Substitutions in a nanobody designed against the S1 domain of ribonuclease R

The target is the S1 motif domain of ribonuclease R from Vibrio cholerae serotype O1.

Target sequence: GEELEGVVANVTSFGFFVRLTELHIDGLVHISTLANDYYHYDPIGQRLVGESFGAIYRLGDAVKVKVLAVNLDDRQIDFELV

Starting nanobody, numbered sequentially rather than by an antibody scheme: QWQLVESGGGLVQAGGSLRLSCTASGFTVSTKLMAWYRQTAGNEREWVAFINPEGITNYAKSVKGRFTISRDNAKNTVYLQMNSLKPEDTAVYYCATISYRSEDGEVTEYWGQGTPVTVSS

Predicted starting complex, target first:
């Protein structure tokens, strides 16, 4: 339940990966958990851009996240934005 | 050995409906972000719908209100119910997911072979 600080380390059409500031661990923020909008993937700009409300998530952005799920078998962590 | 197999595509008249299925092997669909994409000739694939492990969904604007993504965990299958189909929905539809490792951020995308949908006037 704790808020964690991180940076956007990779952007894909599925969402974006956040690298935690204190740990070298990446987790996925799924596109489906983002604010109620339609997101366009811009591979040149390395960003997801919301159509209606203009939210932008791009490589290098500072973000705060909470852990949404941990899959130990696949060694994956999913985050949600705070 | 993650695999995704789509089915249910075909020819349908405008205004009609189809349900696409995507059956997964090697992983459990309820633990992953699952997606449908589509591709028309000469264009890049575009996302259509997503569902995450919590059941939260998101849709492309062009299909919102007409398409529904869902899953049946007992069958390890994701569906795309497509209603009120338009000629513009003609495309090859792909089921997709990703695998990644949190310790190094390595990402692998997994795609099905695609199922063609043709919507005629």
């Amino acid at each position: 339940g704790e808020e964690l600080e991180g940076v956007v380390a990779n952007v894909t059409s599925f969402g974006f990966f956040v690298r935690l500031t204190e740990l070298h661990i990446d987790g996925l923020v799924h596109i489906s958990t983002l604010a109620n909008d339609y997101y366009h993937y811009d591979p040149i700009g390395q960003r997801l851009v919301g159509e209606s409300f203009g939210a932008i998530y791009r490589l290098g952005d500072a973000v705060k996240v909470k852990v949404l799920a941990v899959n130990l078998d696949d060694r994956q962590i999913d985050f949600e934005l705070v | 050995q993650w695999q995704l197999v789509e089915s249910g595509g075909g020819l349908v008249q405008a205004g009609g409906s189809l349900r696409l299925s995507c059956t997964a092997s090697g992983f459990t669909v309820s633990t992953k972000l699952m997606a449908w994409y589509r591709q028309t000739a000469g264009n890049e694939r575009e996302w259509v719908a997503f569902i995450n492990p919590e059941g939260i969904t998101n849709y492309a604007k062009s299909v919102k209100g007409r398409f529904t993504i869902s899953r049946d965990n007992a069958k390890n299958t994701v569906y795309l119910q497509m209603n009120s189909l338009k000629p513009e929905d003609t495309a090859v539809y792909y089921c997709a997911t990703i695998s990644y490792r949190s310790e190094d951020g390595e990402v692998t995308e997994y795609w099905g072979q695609g199922t063609p949908v043709t919507v005629s006037s």

All structures and effects on binding are computed predictions, not measurements, and may be mistaken.

The first mutant has methionine in place of Ile98 and phenylalanine in place of Glu109, both in CDR3, and ranks far lower than the starting design. Ile98 originally rests against the target's Phe14, Phe17 and Leu28, and Glu109 also meets that Phe14. The mutant cannot be placed reliably, but the new shapes may fit this hydrophobic patch poorly. The starting sequence remains the working design.

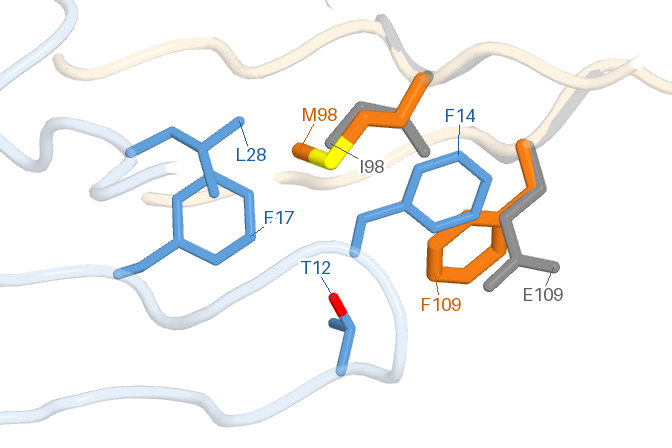
Methionine at 98 and phenylalanine at 109, overlaid on the earlier pose near target Phe14, Phe17 and Leu28, with old side chains gray, new ones orange and target residues blue. Only one of the repeated predictions is pictured each time, with dashes for its possible hydrogen bonds; only those that persist from model to model count as bonds in the text.

With phenylalanine in place of Tyr59 in CDR2 and isoleucine in place of Tyr100 in CDR3, predicted affinity is much lower. Tyr59 only grazes the target, whereas Tyr100 lies against target Phe17, Leu28 and Gln76 and hydrogen-bonds to Asp78. Losing its ring and hydroxyl is the likelier cause, although the new contacts are uncertain.

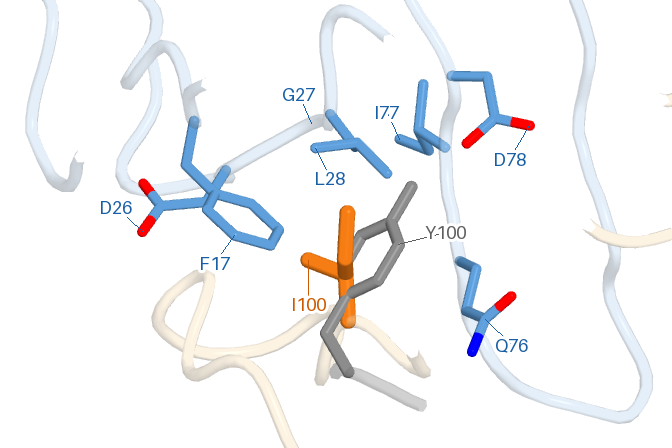
Isoleucine at 100, overlaid on the earlier pose near target Phe17, Leu28 and Asp78.

Glycine in place of Pro53 in CDR2, with threonine in place of Ile98, scores far below the working design. The proline leans on target His30, and no dependable complex emerges for the mutant. Glycine may loosen the loop, while threonine offers the hydrophobic patch less nonpolar surface.

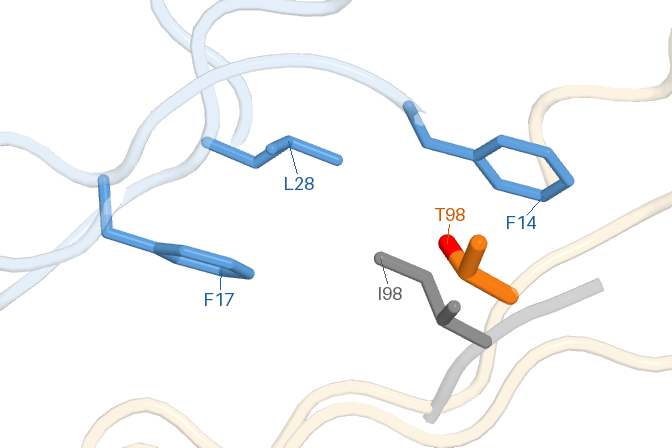
Threonine at 98 with target Phe14, Phe17 and Leu28.

A mutant with aspartate in place of Glu54 in CDR2 and arginine in place of Ile98 is predicted to bind far worse. Its placement is unresolved. Aspartate shortens a side chain that reaches target Leu68, but a charge among the target's phenylalanines is plausibly the greater cost.

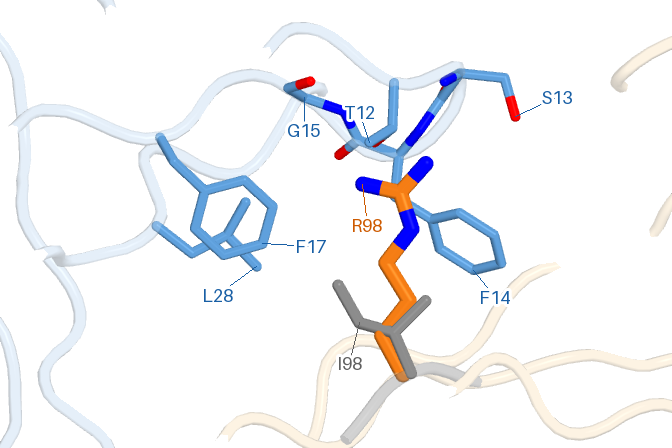
Arginine at 98, overlaid on the earlier pose near target Phe14, Phe17 and Leu28.

Asparagine in place of Phe50 in CDR2, with aspartate in place of Thr97 in CDR3, ranks much lower. Phe50 sits against target Phe14 and Ile31, while Thr97 hardly reaches the target. Lost aromatic packing could explain the drop, but there is no trustworthy model of the new interface.

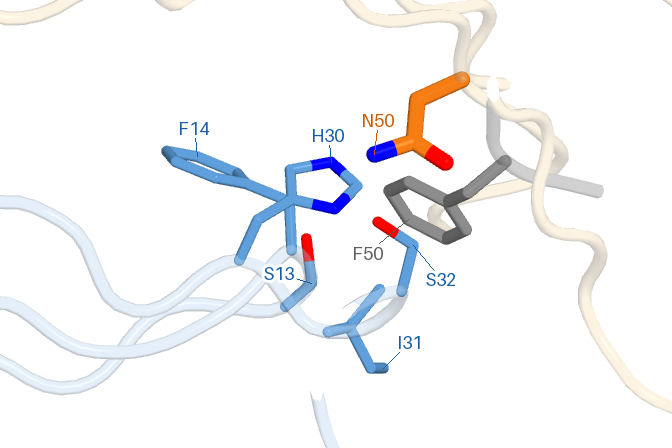
Asparagine at 50 with target Phe14, His30 and Ile31.

Predicted affinity is lower with proline in place of Leu33 in CDR1 and asparagine in place of Ile56 in CDR2. Leu33 contacts target Phe14 and His30, and Ile56 just brushes target Ser32. Proline may disturb the backbone as well as the packing, though the mutant's orientation is unclear.

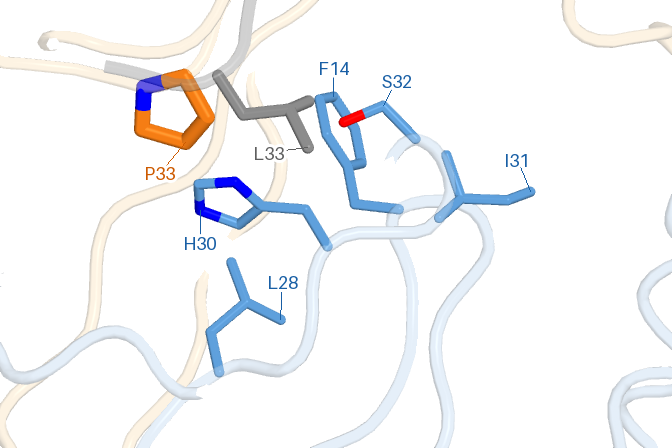
Proline at 33 with target Phe14, Leu28 and His30.

Aspartate in place of Glu103 and serine in place of Val107, both in CDR3, give a mutant that scores far above the working design. Asp103 keeps the salt bridge to target Arg75 with a shorter side chain, and Ser107 still touches target Phe17. Elsewhere, binder Asn52 gains a hydrogen bond to target His30, and binder Ile56 and Arg101 settle against target Thr33 and Arg75, respectively. Binder Tyr100 loses its backbone hydrogen bond to target Gln76. These modest shifts do not fully explain so large a gain, and neither substitution can be credited alone. Both are carried forward.

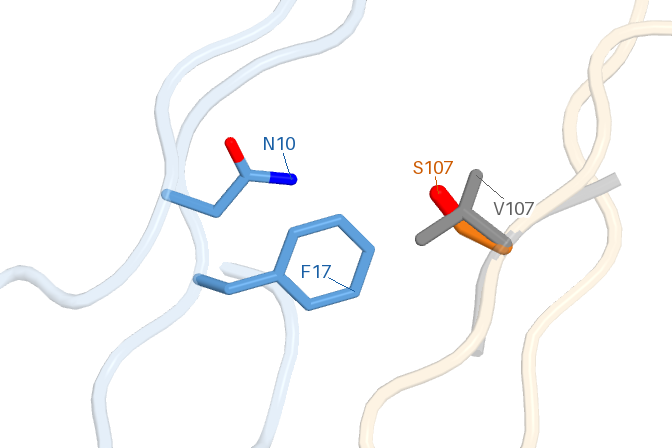
Serine at 107 with target Asn10 and Phe17.

Against this new working design, valine in place of Thr97 and histidine in place of Ser102 rank far lower. Ser102, in CDR3, pairs its backbone with those of target Asp26 and Arg75 and nestles against target Ile77. So close an approach probably leaves little room for a ring, although the resulting geometry is uncertain.

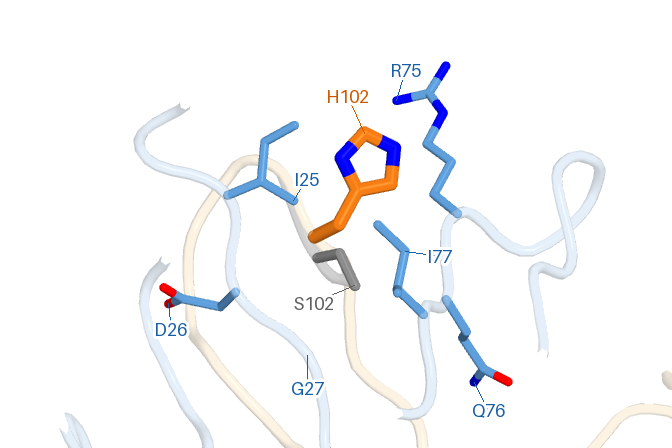
Histidine at 102 with target Asp26, Arg75 and Ile77.

Combining valine in place of Thr97 with isoleucine in place of Tyr100 makes predicted affinity much lower. No convincing complex is found. Isoleucine cannot reproduce the tyrosine's hydrogen bond to target Asp78, but both substitutions have appeared in other losing pairs, so either could contribute.

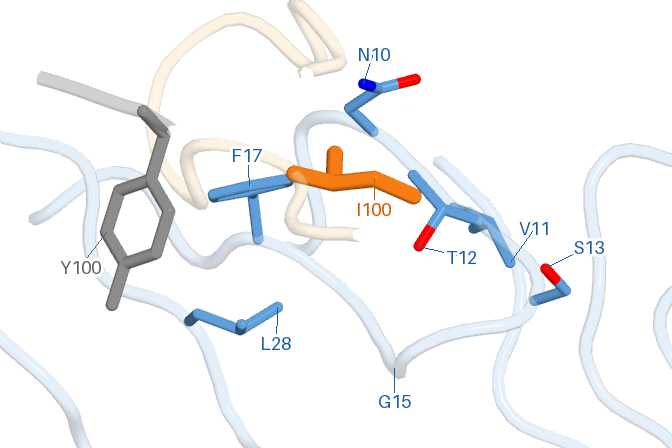
Isoleucine at 100, overlaid on the earlier pose with target Thr12, Phe17 and Leu28.

The mutant with glutamine in place of Leu33 and valine in place of Thr97 is predicted to bind much worse. Its contacts cannot be assigned with confidence. A polar amide may suit target Phe14 and His30 less well than leucine does, and the valine again confounds the comparison.

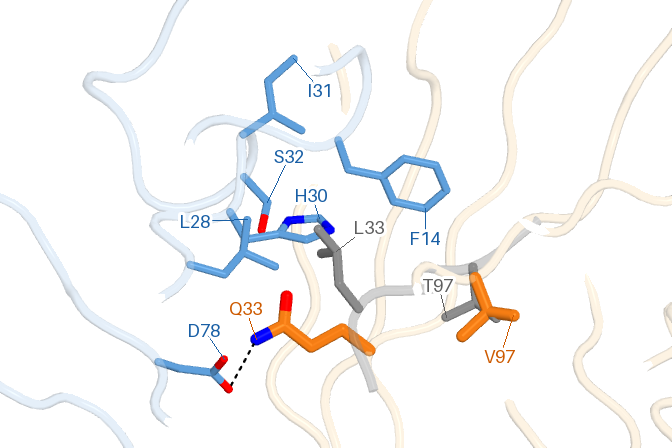
Glutamine at 33 and valine at 97 with target Phe14, Leu28 and His30.

Arginine in place of Glu54, with asparagine in place of Ile56, scores about level with the working design. Neither new residue holds a steady contact, whereas the old pair touches target Leu68, Ser32 and Thr33. Other contacts are traded: binder Phe50 reaches target His30, for example, as binder Asn52 loses its hydrogen bond there. This part of CDR2 appears tolerant, which points to proline as the liability in the earlier pairing with Asn56. The substitutions are not kept.

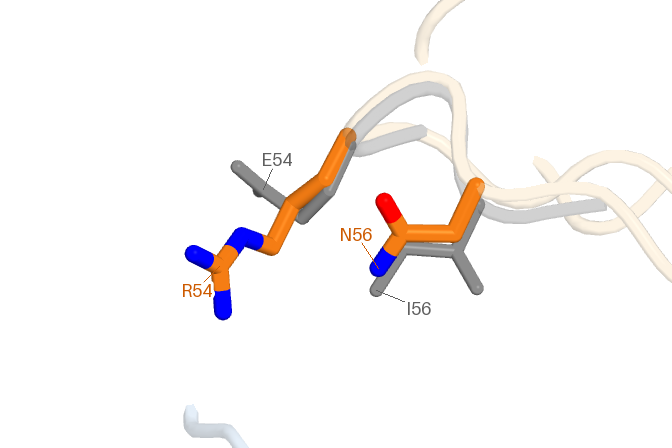
Arginine at 54 and asparagine at 56, with the old binder overlaid on the new pose and no target residue near enough to draw.

With methionine in place of Ala35 in CDR1 and lysine in place of Ser102, the nanobody ranks far lower. Ala35 lies at the edge of target Phe14, and Ser102 hugs the target backbone. Long side chains could crowd either site, but the model settles on no clear arrangement.

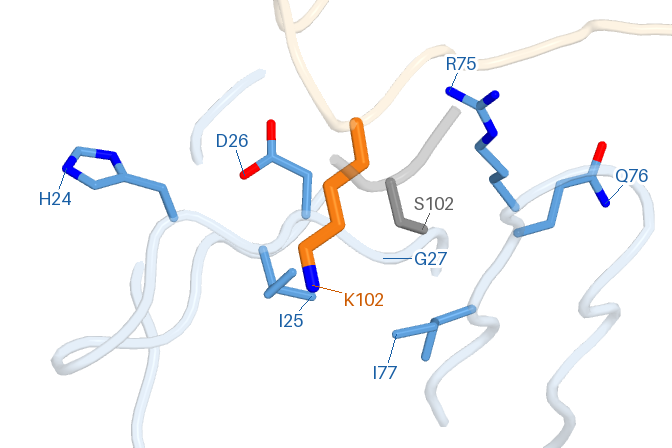
Lysine at 102, overlaid on the earlier pose near target Asp26, Arg75 and Ile77.

Glutamate in place of Thr97 and aspartate in place of Ser102 together score far below the working design. The new interface is undetermined, but the old geometry would put acids near target Phe14 and Asp26. Losses with histidine, lysine and aspartate at binder position 102 suggest a limit on size there, whatever the charge.

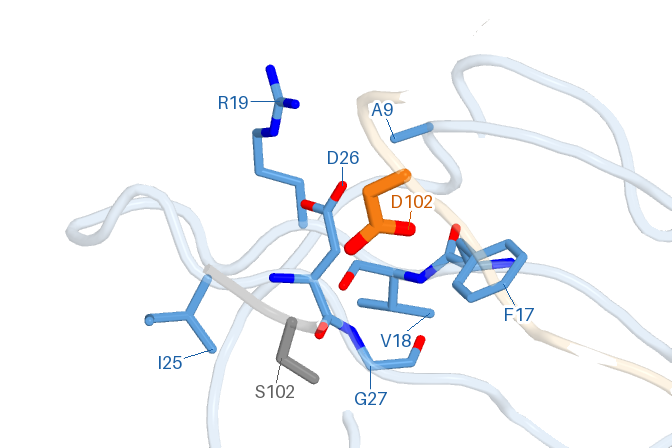
Aspartate at 102, overlaid on the earlier pose with target Arg19, Ile25 and Asp26.

Predicted affinity is far lower with methionine in place of Ile98 and asparagine in place of Arg101 in CDR3. Removing the arginine should ease repulsion from target Arg75, but may also cost its packing there. Methionine may not match the branched isoleucine's fit against target Thr12, Phe14 and Phe17. Without a reliable structure, the cause stays open.

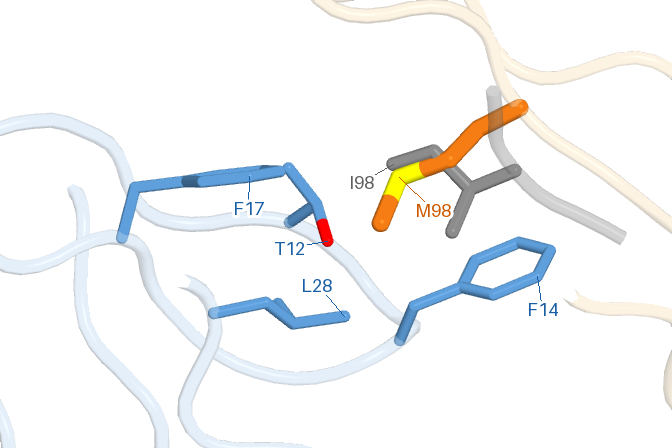
Methionine at 98 with target Thr12, Phe14 and Phe17.

A CDR3 mutant with asparagine in place of Ser99 and arginine in place of Asp103 ranks much lower. Ser99 has no stable contact, and Asn99 only skims target Gln76. Arg103 gives up the salt bridge to target Arg75 and finds no lasting partner, while binder Asn52 and Pro53 lose touch with target His30. The charge reversal is the likely explanation.

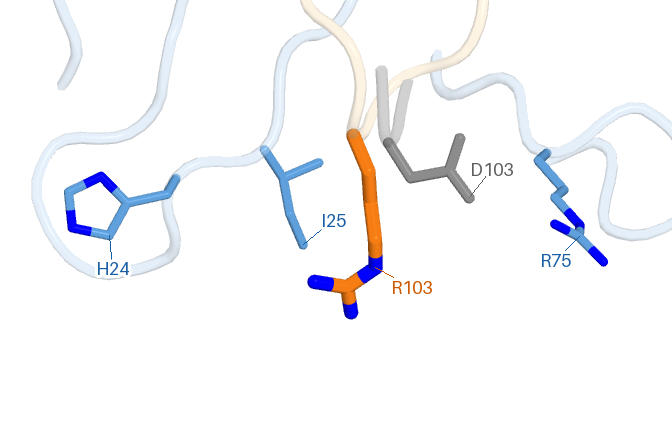
Arginine at 103 with target His24, Ile25 and Arg75.

With methionine in place of Phe50 and histidine in place of Tyr100, the nanobody is predicted to bind far worse. Met50 does not maintain the ring's contacts with target Phe14, Ile31 and Ser32. His100 preserves the packing against target Phe17, Leu28 and Gln76 but lacks the hydrogen bond to Asp78. The binder's framework Trp47 also loses its hydrogen bonds to target Tyr38 and Tyr39, so several losses probably add up.

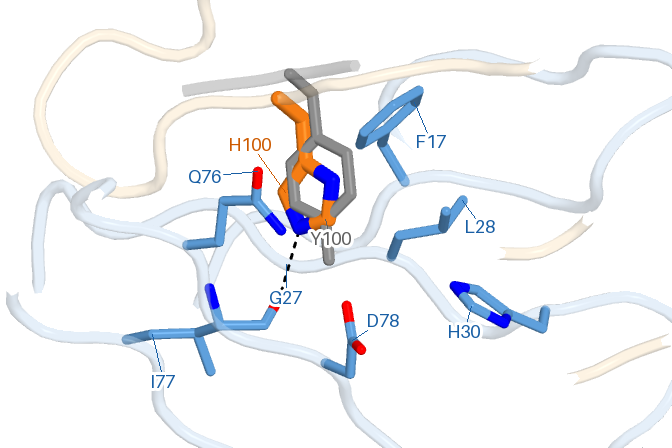
Histidine at 100 with target Phe17, Leu28, Gln76 and Asp78.

Asparagine in place of Lys32 in CDR1, with serine in place of Tyr100, scores far below the working design. Lys32 forms a salt bridge with target Asp74 and a hydrogen bond with target Gln76. The mutant has no well-defined position, but a neutral amide cannot supply that bridge, and serine is presumably too small to replace the ring.

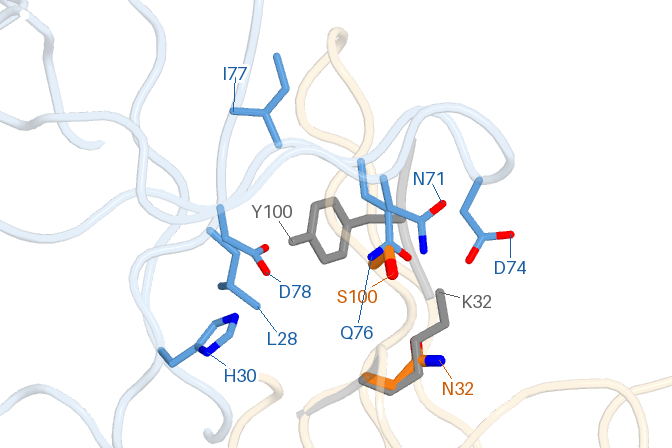
Asparagine at 32 and serine at 100, overlaid on the earlier pose near target Asp74, Gln76 and Asp78.

Predicted affinity is higher with isoleucine in place of Leu33 and histidine in place of Asn52 in CDR2. Ile33 retains the contacts with target Phe14 and His30, and His52 rests on that histidine without the asparagine's hydrogen bond. Binder Ala35, Trp47 and Phe50 gain packing against target Phe14, Ser32 and His30, respectively. Hydrogen bonds from binder Lys32 to target Gln76 and binder Tyr37 to target Ser13 are lost, as is the contact of binder Pro53 with target His30. Closer packing may outweigh these losses, and both substitutions enter the working design.

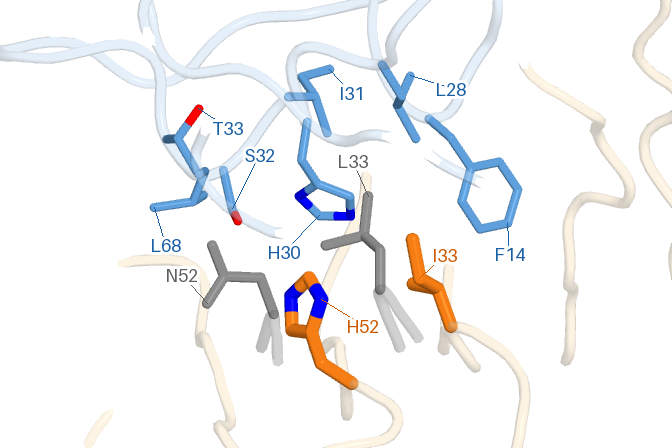
Isoleucine at 33 and histidine at 52 with target Phe14, His30 and Ser32.

Tyrosine in place of His52 and histidine in place of Asn58, both in CDR2, rank far lower than that updated design. His52 adjoins target His30, and Asn58 both touches and hydrogen-bonds to target Ser32. Larger side chains may overfill this region, although no credible complex is available to show it.

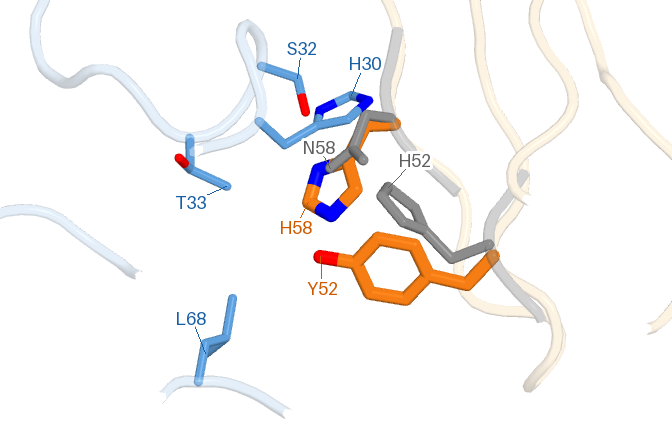
Tyrosine at 52 and histidine at 58, overlaid on the earlier pose near target His30 and Ser32.

The best design overall carries isoleucine in place of Leu33, histidine in place of Asn52, aspartate in place of Glu103 and serine in place of Val107. It ranks far higher than the starting design, and its interface is predicted with moderate confidence.

Final sequence: QWQLVESGGGLVQAGGSLRLSCTASGFTVSTKIMAWYRQTAGNEREWVAFIHPEGITNYAKSVKGRFTISRDNAKNTVYLQMNSLKPEDTAVYYCATISYRSDDGESTEYWGQGTPVTVSS

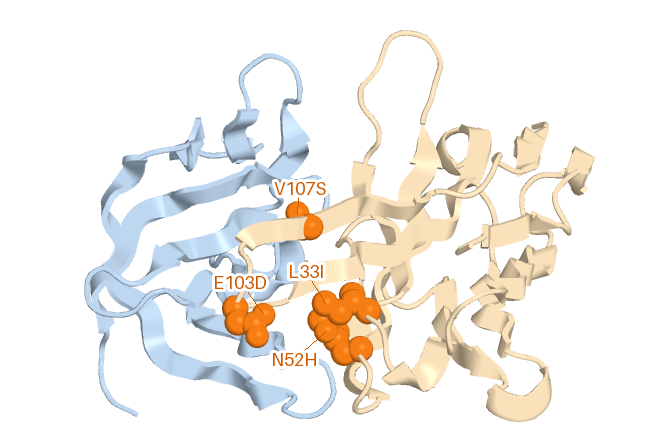
The whole final complex, with the target pale blue, the binder pale orange and side chains that differ from the start as orange spheres.

The predictions favor a binder that covers the target's Phe14, Phe17, Leu28 and His30 with closely fitting, largely hydrophobic side chains: isoleucine at 33 and 98, phenylalanine at 50, histidine at 52, and tyrosine at 100, which also hydrogen-bonds to target Asp78. Around this core, they favor a small serine at 102 against the target backbone, an acid at 103 facing target Arg75, and serine at 107, which hydrogen-bonds to target Asn10 in the final model. Binder Lys32, Trp47 and Asn58 add contacts with target Asp74, Tyr38 and Ser32, respectively, while binder positions 54 and 56 appear more forgiving.

Because every mutant carries two substitutions, preferences at single positions remain inferences. Within that limit, the predictions argue against replacing the binder's aromatic residues at 50 and 100, altering Thr97 or Ile98, enlarging Ser102, reversing the charge at 103, placing proline or glutamine at 33, or adding further bulk at 52 and 58 together.